# Substitutions in a nanobody designed against a Corynebacterium N-acetyltransferase

Target, a Corynebacterium N-acetyltransferase: MEQTSSPGTNAAQGDSRLEVSRTESSYLLDVEGQRAGFADFLDRGEVRDFNHTVVFPEFRGRGLSAPLIEGALQDTRRAGLKVRPTCSAVARFIEGNPEYQDLVVQEG

Starting nanobody binder (numbered sequentially): QVQLQESGGGLVQAGGSLRLSCVASGRTSSLDLMVWFRQAPGKERKFVAAIFGKSVAYAESVKGRFTISRDNAKNTVHLQMNSLKPEDTAVYYCHSMERKKTPDYWGKGTQVTVSS

A model of the two together, with the target as the first chain:
Amino acid sequence: MEQTSSPGTNAAQGDSRLEVSRTESSYLLDVEGQRAGFADFLDRGEVRDFNHTVVFPEFRGRGLSAPLIEGALQDTRRAGLKVRPTCSAVARFIEGNPEYQDLVVQEG
Amino acid sequence: QVQLQESGGGLVQAGGSLRLSCVASGRTSSLDLMVWFRQAPGKERKFVAAIFGKSVAYAESVKGRFTISRDNAKNTVHLQMNSLKPEDTAVYYCHSMERKKTPDYWGKGTQVTVSS
């Protein structure tokens, strides 16, 4: 239910409004209403394959892929789907956040 | 509502060039993020290039060879593809993701075939 939440609104030092939302093929990250990036996916059966994570250059270096990926994984769990982390950013996020390891499909 | 129409695909020899166009019609003033994807036979759809305002991003496999650009006067996004290789053979799709989180829009695709 928090897939569009602003993970950074509780940060004491950075009061940036972060929003993660989903389309039919992508998770979108907006920072203060400006599109900062997206994570595209392809559903095959019960598996959501995360192919690419893109953060536009002017937003890089701020750790913004993490809230995007976490929002995407939480939404995928709520949908009852498994994850194929084809994108290296998603794979590394899951390695650092073991609570999401149960979502990973064995194919990759 | 927005409709996207790709054009410019075709058959080209390796080393050649093609210019794809994606024309948007309908409520185009809300279209900020435009993306090219491609899908080769028997493979998953893959990201190629994206444009948002003045910002552009490319897949590593096409960086330096492909250029995405936008002509706001014609509501058109272009993909200039140079130094084409057989592995660039795919259907190329234009894709739009609106700021307001409405359903995203896809074109029907245009076939690019690169022969040796």
């Amino acid at each position: 239910m928090e897939q569009t939440s602003s993970p950074g609104t509780n940060a004491a030092q950075g009061d940036s409004r972060l929003e993660v939302s989903r389309t039919e093929s992508s998770y979108l990250l907006d920072v203060e209403g400006q599109r900062a990036g997206f994570a595209d996916f392809l559903d095959r059966g019960e598996v959501r394959d995360f192919n690419h994570t893109v953060v536009f250059p002017e937003f890089r270096g701020r750790g913004l892929s993490a809230p995007l990926i976490e929002g995407a994984l939480q939404d995928t769990r709520r949908a009852g789907l498994k994850v194929r982390p084809t994108c290296s950013a998603v794979a590394r996020f899951i390695e650092g956040n073991p609570e999401y390891q149960d979502l990973v499909v064995q194919e990759g | 509502q927005v409709q996207l129409q790709e054009s410019g695909g075709g058959l080209v020899q390796a080393g050649g060039s093609l210019r794809l166009s994606c024309v948007a019609s309908g409520r185009t003033s809300s279209l900020d993020l435009m993306v090219w994807f491609r899908q080769a036979p028997g493979k998953e759809r893959k990201f190629v290039a994206a444009i948002f305002g003045k910002s552009v991003a490319y897949a590593e496999s096409v960086k330096g060879r492909f250029t995405i650009s936008r002509d706001n006067a014609k509501n058109t996004v272009h993909l200039q593809m140079n130094s084409l290789k057989p592995e660039d053979t795919a259907v190329y799709y234009c894709h739009s993701m609106e700021r307001k989180k409405t359903p995203d829009y896809w074109g029907k695709g245009t076939q690019v075939t690169v022969s040796s």

All structures and effects below came from comparing predicted complexes, and none was measured.

## 1. V56L/D104P

In the starting design, the first baseline, binder Val56 (CDR2) grazed target Pro57, while Asp104 (CDR3) hydrogen-bonded to target Thr23 and Ser25. Within the binder, the V56L/D104P change decreased predicted affinity. No reliable pose emerged. Proline cannot make those side-chain hydrogen bonds, but neither substitution was tested alone.

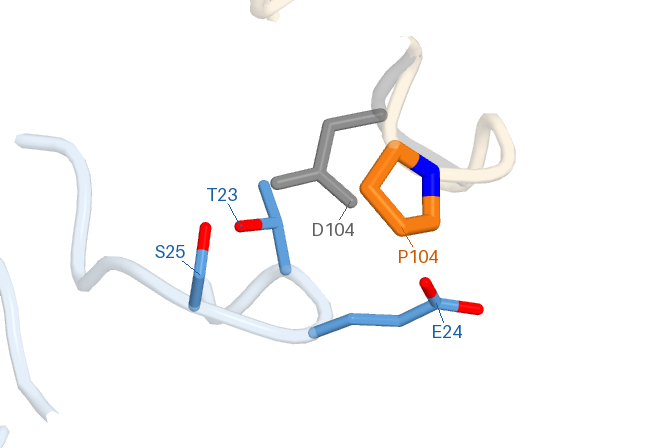
D104P near target Thr23, Glu24 and Ser25, with the old side chain gray, the new one orange and target residues blue. Only one of the repeated predictions is pictured each time, with dashes for its possible hydrogen bonds; only those that persist from model to model count as bonds in the text.

## 2. R99W

Binder Arg99 (CDR3) had no consistent target contact. All told, the R99W mutant was predicted to bind more weakly. Its placement was uncertain, and the earlier contacts did not explain the loss.

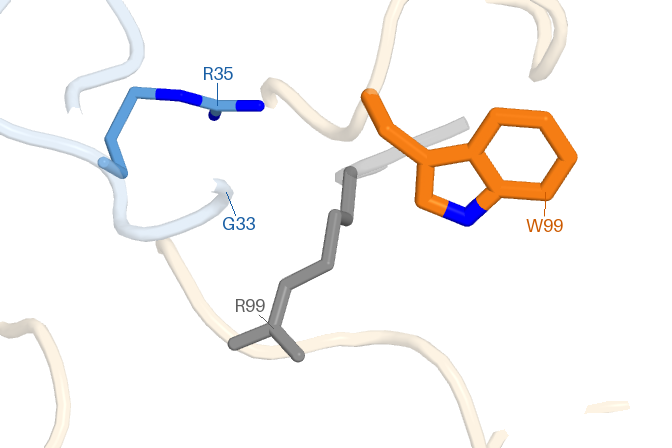
R99W near target Gly33 and Arg35.

## 3. M97E

Binder Met97 (CDR3) packed against target Phe38. For M97E, the computed call was worse. The model found no dependable pose, possibly because a carboxylate is costly to bury against an aromatic ring.

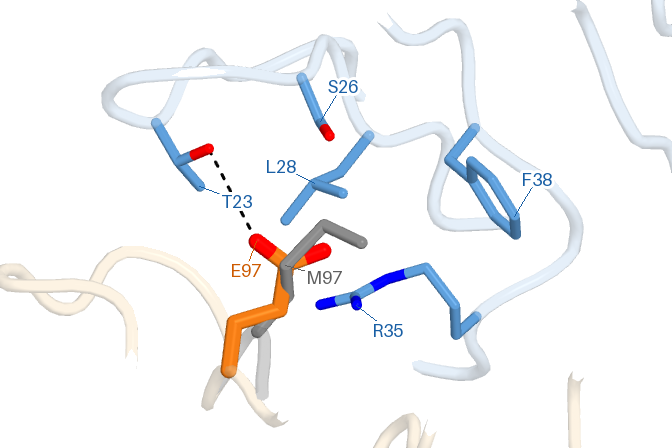
M97E near target Ser26, Leu28 and Phe38.

## 4. M97L/D104E

Binder Met97 lay against target Phe38, and Asp104 hydrogen-bonded to target Thr23 and Ser25, close to the like-charged Glu24. In silico, M97L/D104E raised affinity, and it became the baseline.

Leu97 preserved the Phe38 contact. Glu104 kept both hydrogen bonds, packed against Glu24 and reached the backbone of Glu24 and Ser25. Binder Arg99 also gained salt bridges to target Glu19 and Asp30, although it neared the positive Arg35. Glutamate's extra reach may have helped, but the two substitutions could not be credited separately.

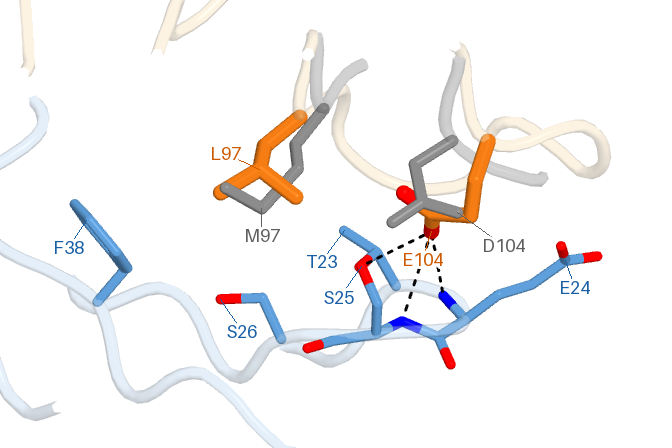
M97L/D104E with target Thr23, Glu24, Ser25, Ser26 and Phe38.

## 5. R99Y

Binder Arg99 now paired with target Glu19 and Asp30. The R99Y change sharply decreased predicted affinity. No credible pose remained. Lost salt bridges may have contributed, although tryptophan had also been unfavorable before they appeared.

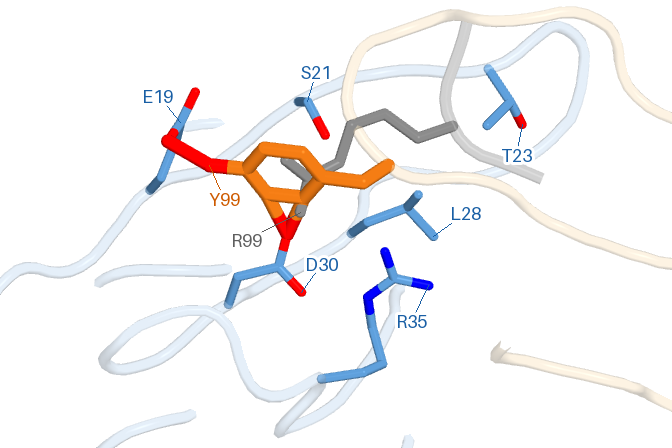
R99Y near target Glu19, Asp30 and Arg35.

## 6. E104Q

Binder Glu104 hydrogen-bonded to the target's Thr23–Ser25 loop, beside the negative Glu24. Overall, the E104Q mutant was expected to bind more weakly. Gln104 still packed against Glu24 but lost the hydrogen bonds. The carboxylate's strength as an acceptor apparently outweighed any repulsion.

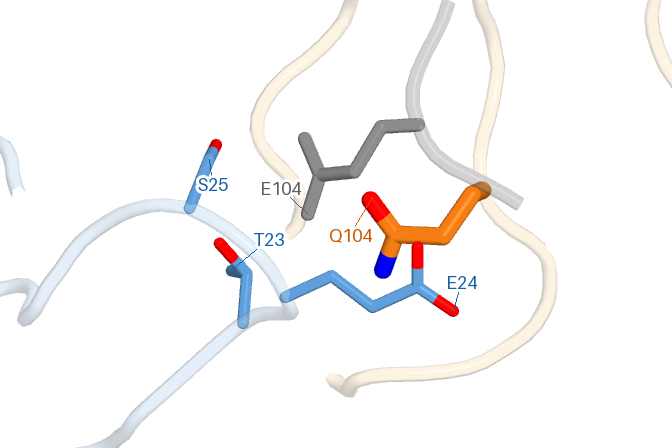
E104Q beside target Thr23, Glu24 and Ser25.

## 7. L33V

Binder Leu33 (CDR1) rested against target Phe38 and Phe56. The prediction for L33V came out worse. Val33 touched Arg35 and Phe38 but no longer Phe56, and a new salt bridge from binder Asp32 to target Arg35 did not compensate. Valine was probably too short to span both rings.

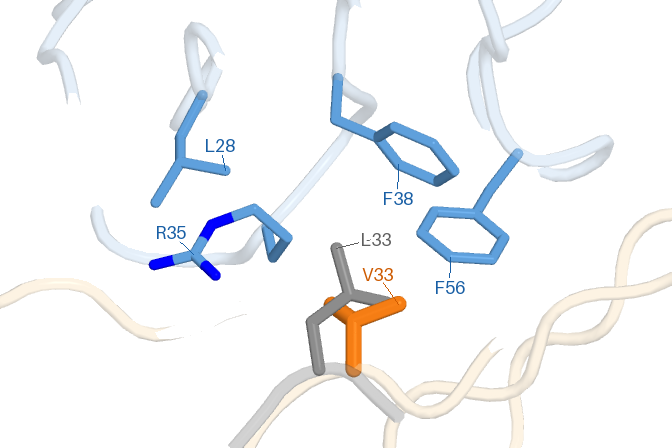
L33V with target Arg35, Phe38 and Phe56.

## 8. E104S

Binder Glu104 engaged both side chains and backbone in the target's Thr23–Ser25 loop. In silico, E104S lowered affinity. Ser104 only brushed the loop, presumably lacking both reach and charge. Binder Asp32 again paired with target Arg35 without offsetting the loss.

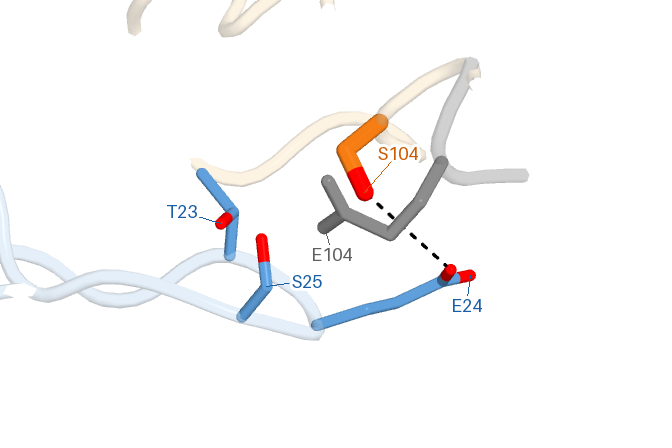
E104S beside target Thr23, Glu24 and Ser25.

## 9. L33Q/S55T

Binder Leu33 contacted target Phe38 and Phe56, and Ser55 (CDR2) also touched Phe56. Together, these substitutions greatly decreased predicted affinity. The complex could not be modelled confidently. Either a polar amide against the rings or added branching at position 55 could have been responsible.

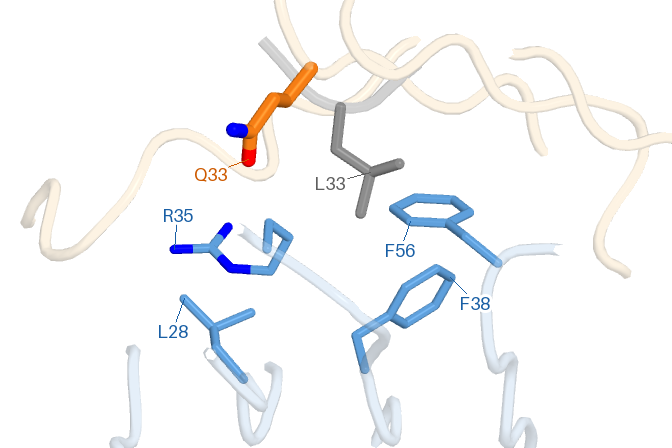
L33Q with target Arg35, Phe38 and Phe56.

## 10. S55W

Binder Ser55 sat against target Phe56. On balance, the S55W mutant was predicted to bind more weakly. No trustworthy pose was obtained, suggesting that the site did not suit a large indole.

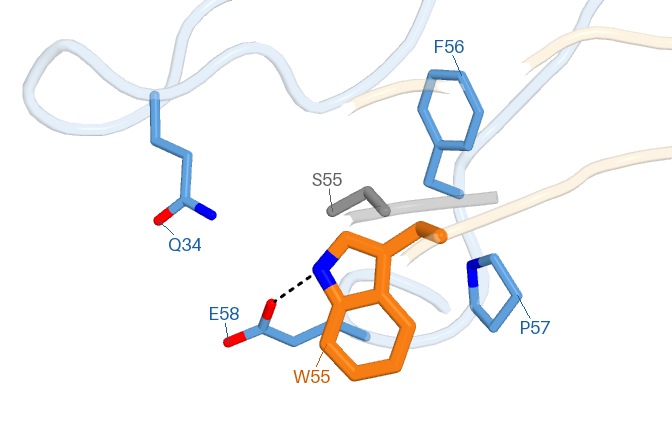
S55W near target Phe56, Pro57 and Glu58.

## 11. A57Y

Binder Ala57 (CDR2) packed its methyl group against target Phe56. The computed verdict on A57Y was much worse. The binder had no well-defined placement, plausibly because tyrosine crowded a close-fitting contact.

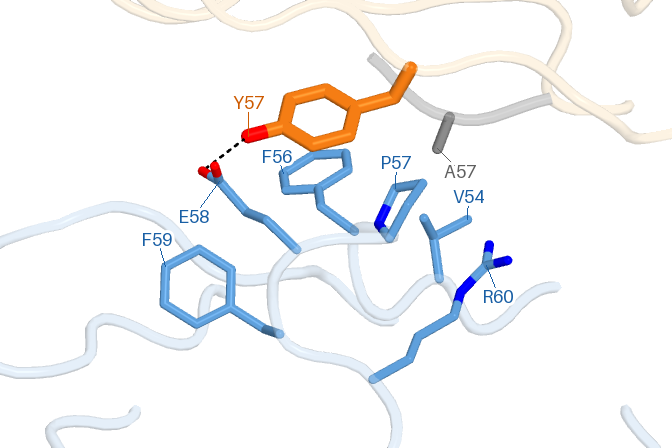
A57Y near target Val54, Phe56 and Arg60.

## 12. P103I

Binder Pro103 (CDR3) made only marginal contact with target Glu24. In the model, P103I lowered affinity. The pose became unreliable. So slight a contact did not explain this, although proline's rigidity may have positioned the neighboring binder Glu104.

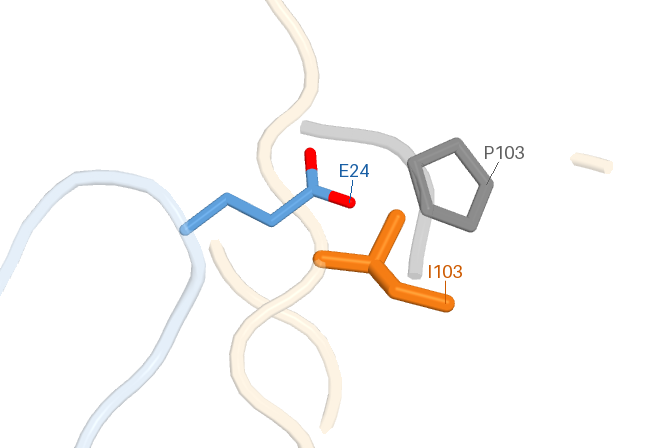
P103I near target Glu24.

## 13. A57I

Binder Ala57 abutted target Phe56. Within the binder, the A57I change decreased predicted affinity. As with tyrosine, no convincing pose resulted, suggesting that even aliphatic bulk was too much here.

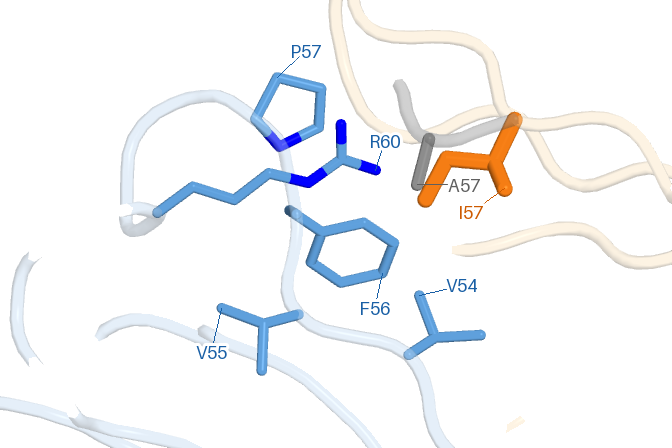
A57I near target Val54, Phe56 and Pro57.

## 14. L33Y/A57F

Binder Leu33 and Ala57 both touched target Phe56, with Leu33 also reaching Phe38. All told, the L33Y/A57F mutant was expected to bind far more weakly. Its docking was uncertain. Two added rings may have overfilled the space around Phe56, though their individual effects were unresolved.

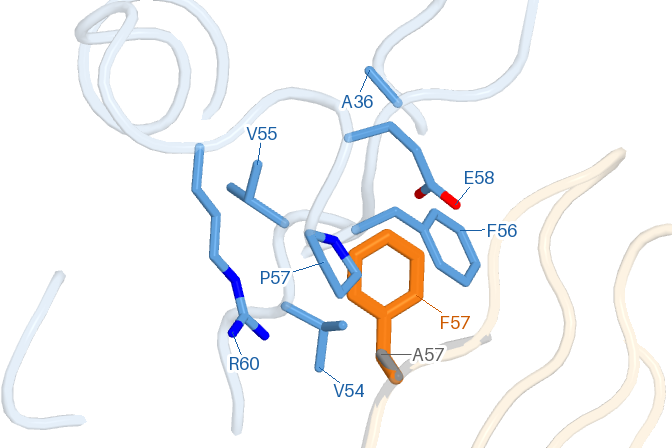
A57F near target Val54, Phe56 and Arg60.

## 15. E98P

Binder Glu98 (CDR3) only skimmed target Thr23 and Leu28. For E98P, the computed call was much better, and it became the baseline. Pro98 packed against Thr23. That modest contact may not explain so large a gain; proline may also have stiffened CDR3 while removing a charge that had no partner on the target.

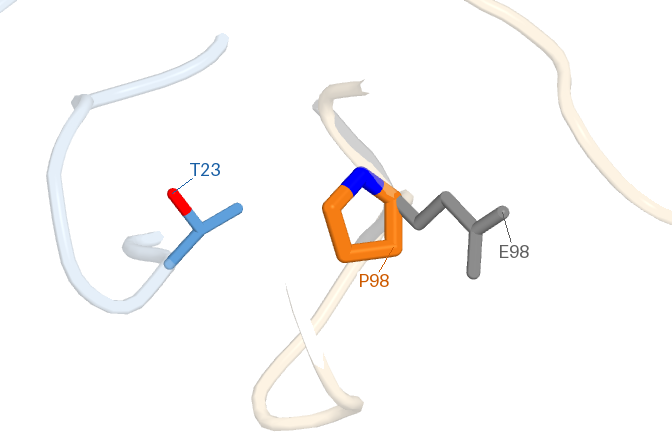
E98P beside target Thr23.

## 16. E104R

Binder Glu104 packed along and hydrogen-bonded to the target's Thr23–Ser25 loop, still near the charge of Glu24. In silico, E104R lowered affinity markedly. No reliable pose was found. Although arginine might have paired with Glu24, the loop's hydroxyls and backbone amides apparently favored an acceptor.

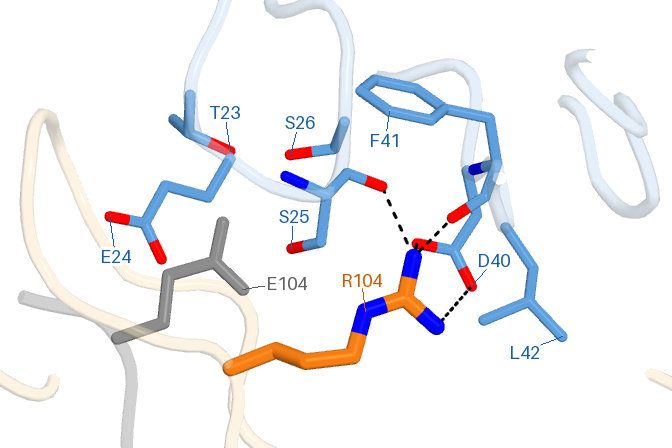
E104R near target Thr23, Glu24, Ser25 and Asp40.

## 17. A57F

Binder Ala57 still lay against target Phe56. The A57F change greatly decreased predicted affinity. The pose was again indeterminate. On this baseline phenylalanine alone sufficed for a large loss, consistent with the crowding inferred for tyrosine and isoleucine.

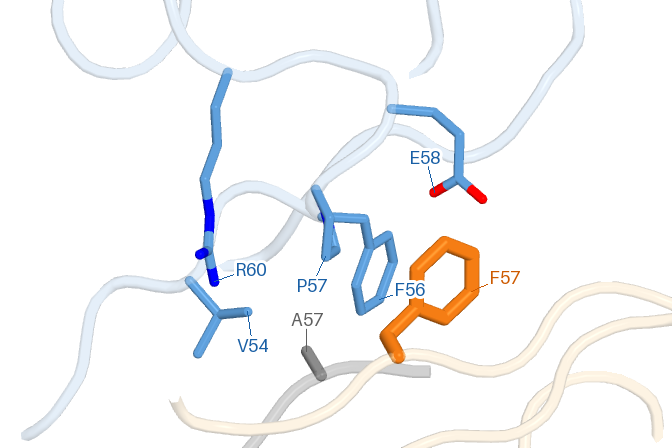
A57F near target Val54, Phe56 and Arg60.

## 18. S55V

In this baseline, binder Ser55 touched target Phe56 and hydrogen-bonded to Glu58. Overall, the S55V mutant was predicted to bind much more weakly. Val55 packed against both residues but could not form the hydrogen bond, and binder Glu104 lost its packing against target Thr23. With the tryptophan result, this suggested a need for a small polar side chain.

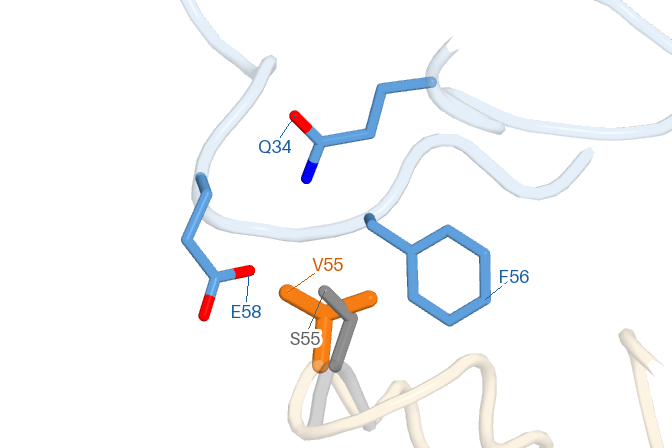
S55V with target Gln34, Phe56 and Glu58.

## 19. F52T

Binder Phe52 (CDR2) packed against target Arg35 and Phe56. The prediction for F52T came out better, and the substitution was kept. Thr52 touched the same two residues, so the contacts did not explain the gain. A smaller side chain may have eased the fit around Phe56.

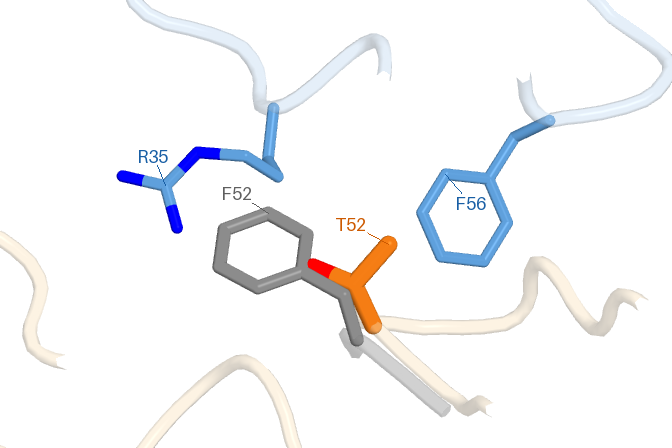
F52T with target Arg35 and Phe56.

## Final design and what the predictions favor

The best design carried F52T/M97L/E98P/D104E. It had a confidently modelled interface and was predicted to bind far more strongly than the starting nanobody.

Final sequence: QVQLQESGGGLVQAGGSLRLSCVASGRTSSLDLMVWFRQAPGKERKFVAAITGKSVAYAESVKGRFTISRDNAKNTVHLQMNSLKPEDTAVYYCHSLPRKKTPEYWGKGTQVTVSS

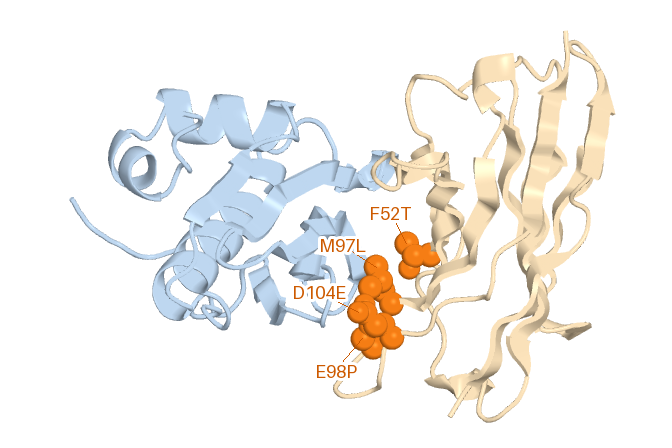
The final complex, with the target pale blue, the binder pale orange and side chains differing from the start as orange spheres.

The predictions favored close, mostly nonpolar packing around target Phe38 and Phe56. Binder Leu33 and Ala50 touched both rings, Val35, Phe47 and Leu97 covered Phe38, and Thr52, Ser55 and Ala57 met Phe56. Leucine was preferred to valine at binder position 33, threonine to phenylalanine at 52, and alanine to every larger residue tried at 57.

Polar contacts bordered this patch. The target's Thr23–Ser25 loop favored a carboxylate at binder position 104, and target Glu58 suited the hydroxyl of Ser55. Proline was preferred at binder positions 98 and 103, and arginine at 99, although Arg99 ended up bonded to the backbone of target Gly33 instead of forming salt bridges. Framework contacts, including binder Glu44 with target Arg44 and binder Phe47 with target His52, went untested.

The predictions argued against added bulk at binder positions 55 and 57, a negative charge at 97, aromatics at 99, and neutral or positive replacements at 104.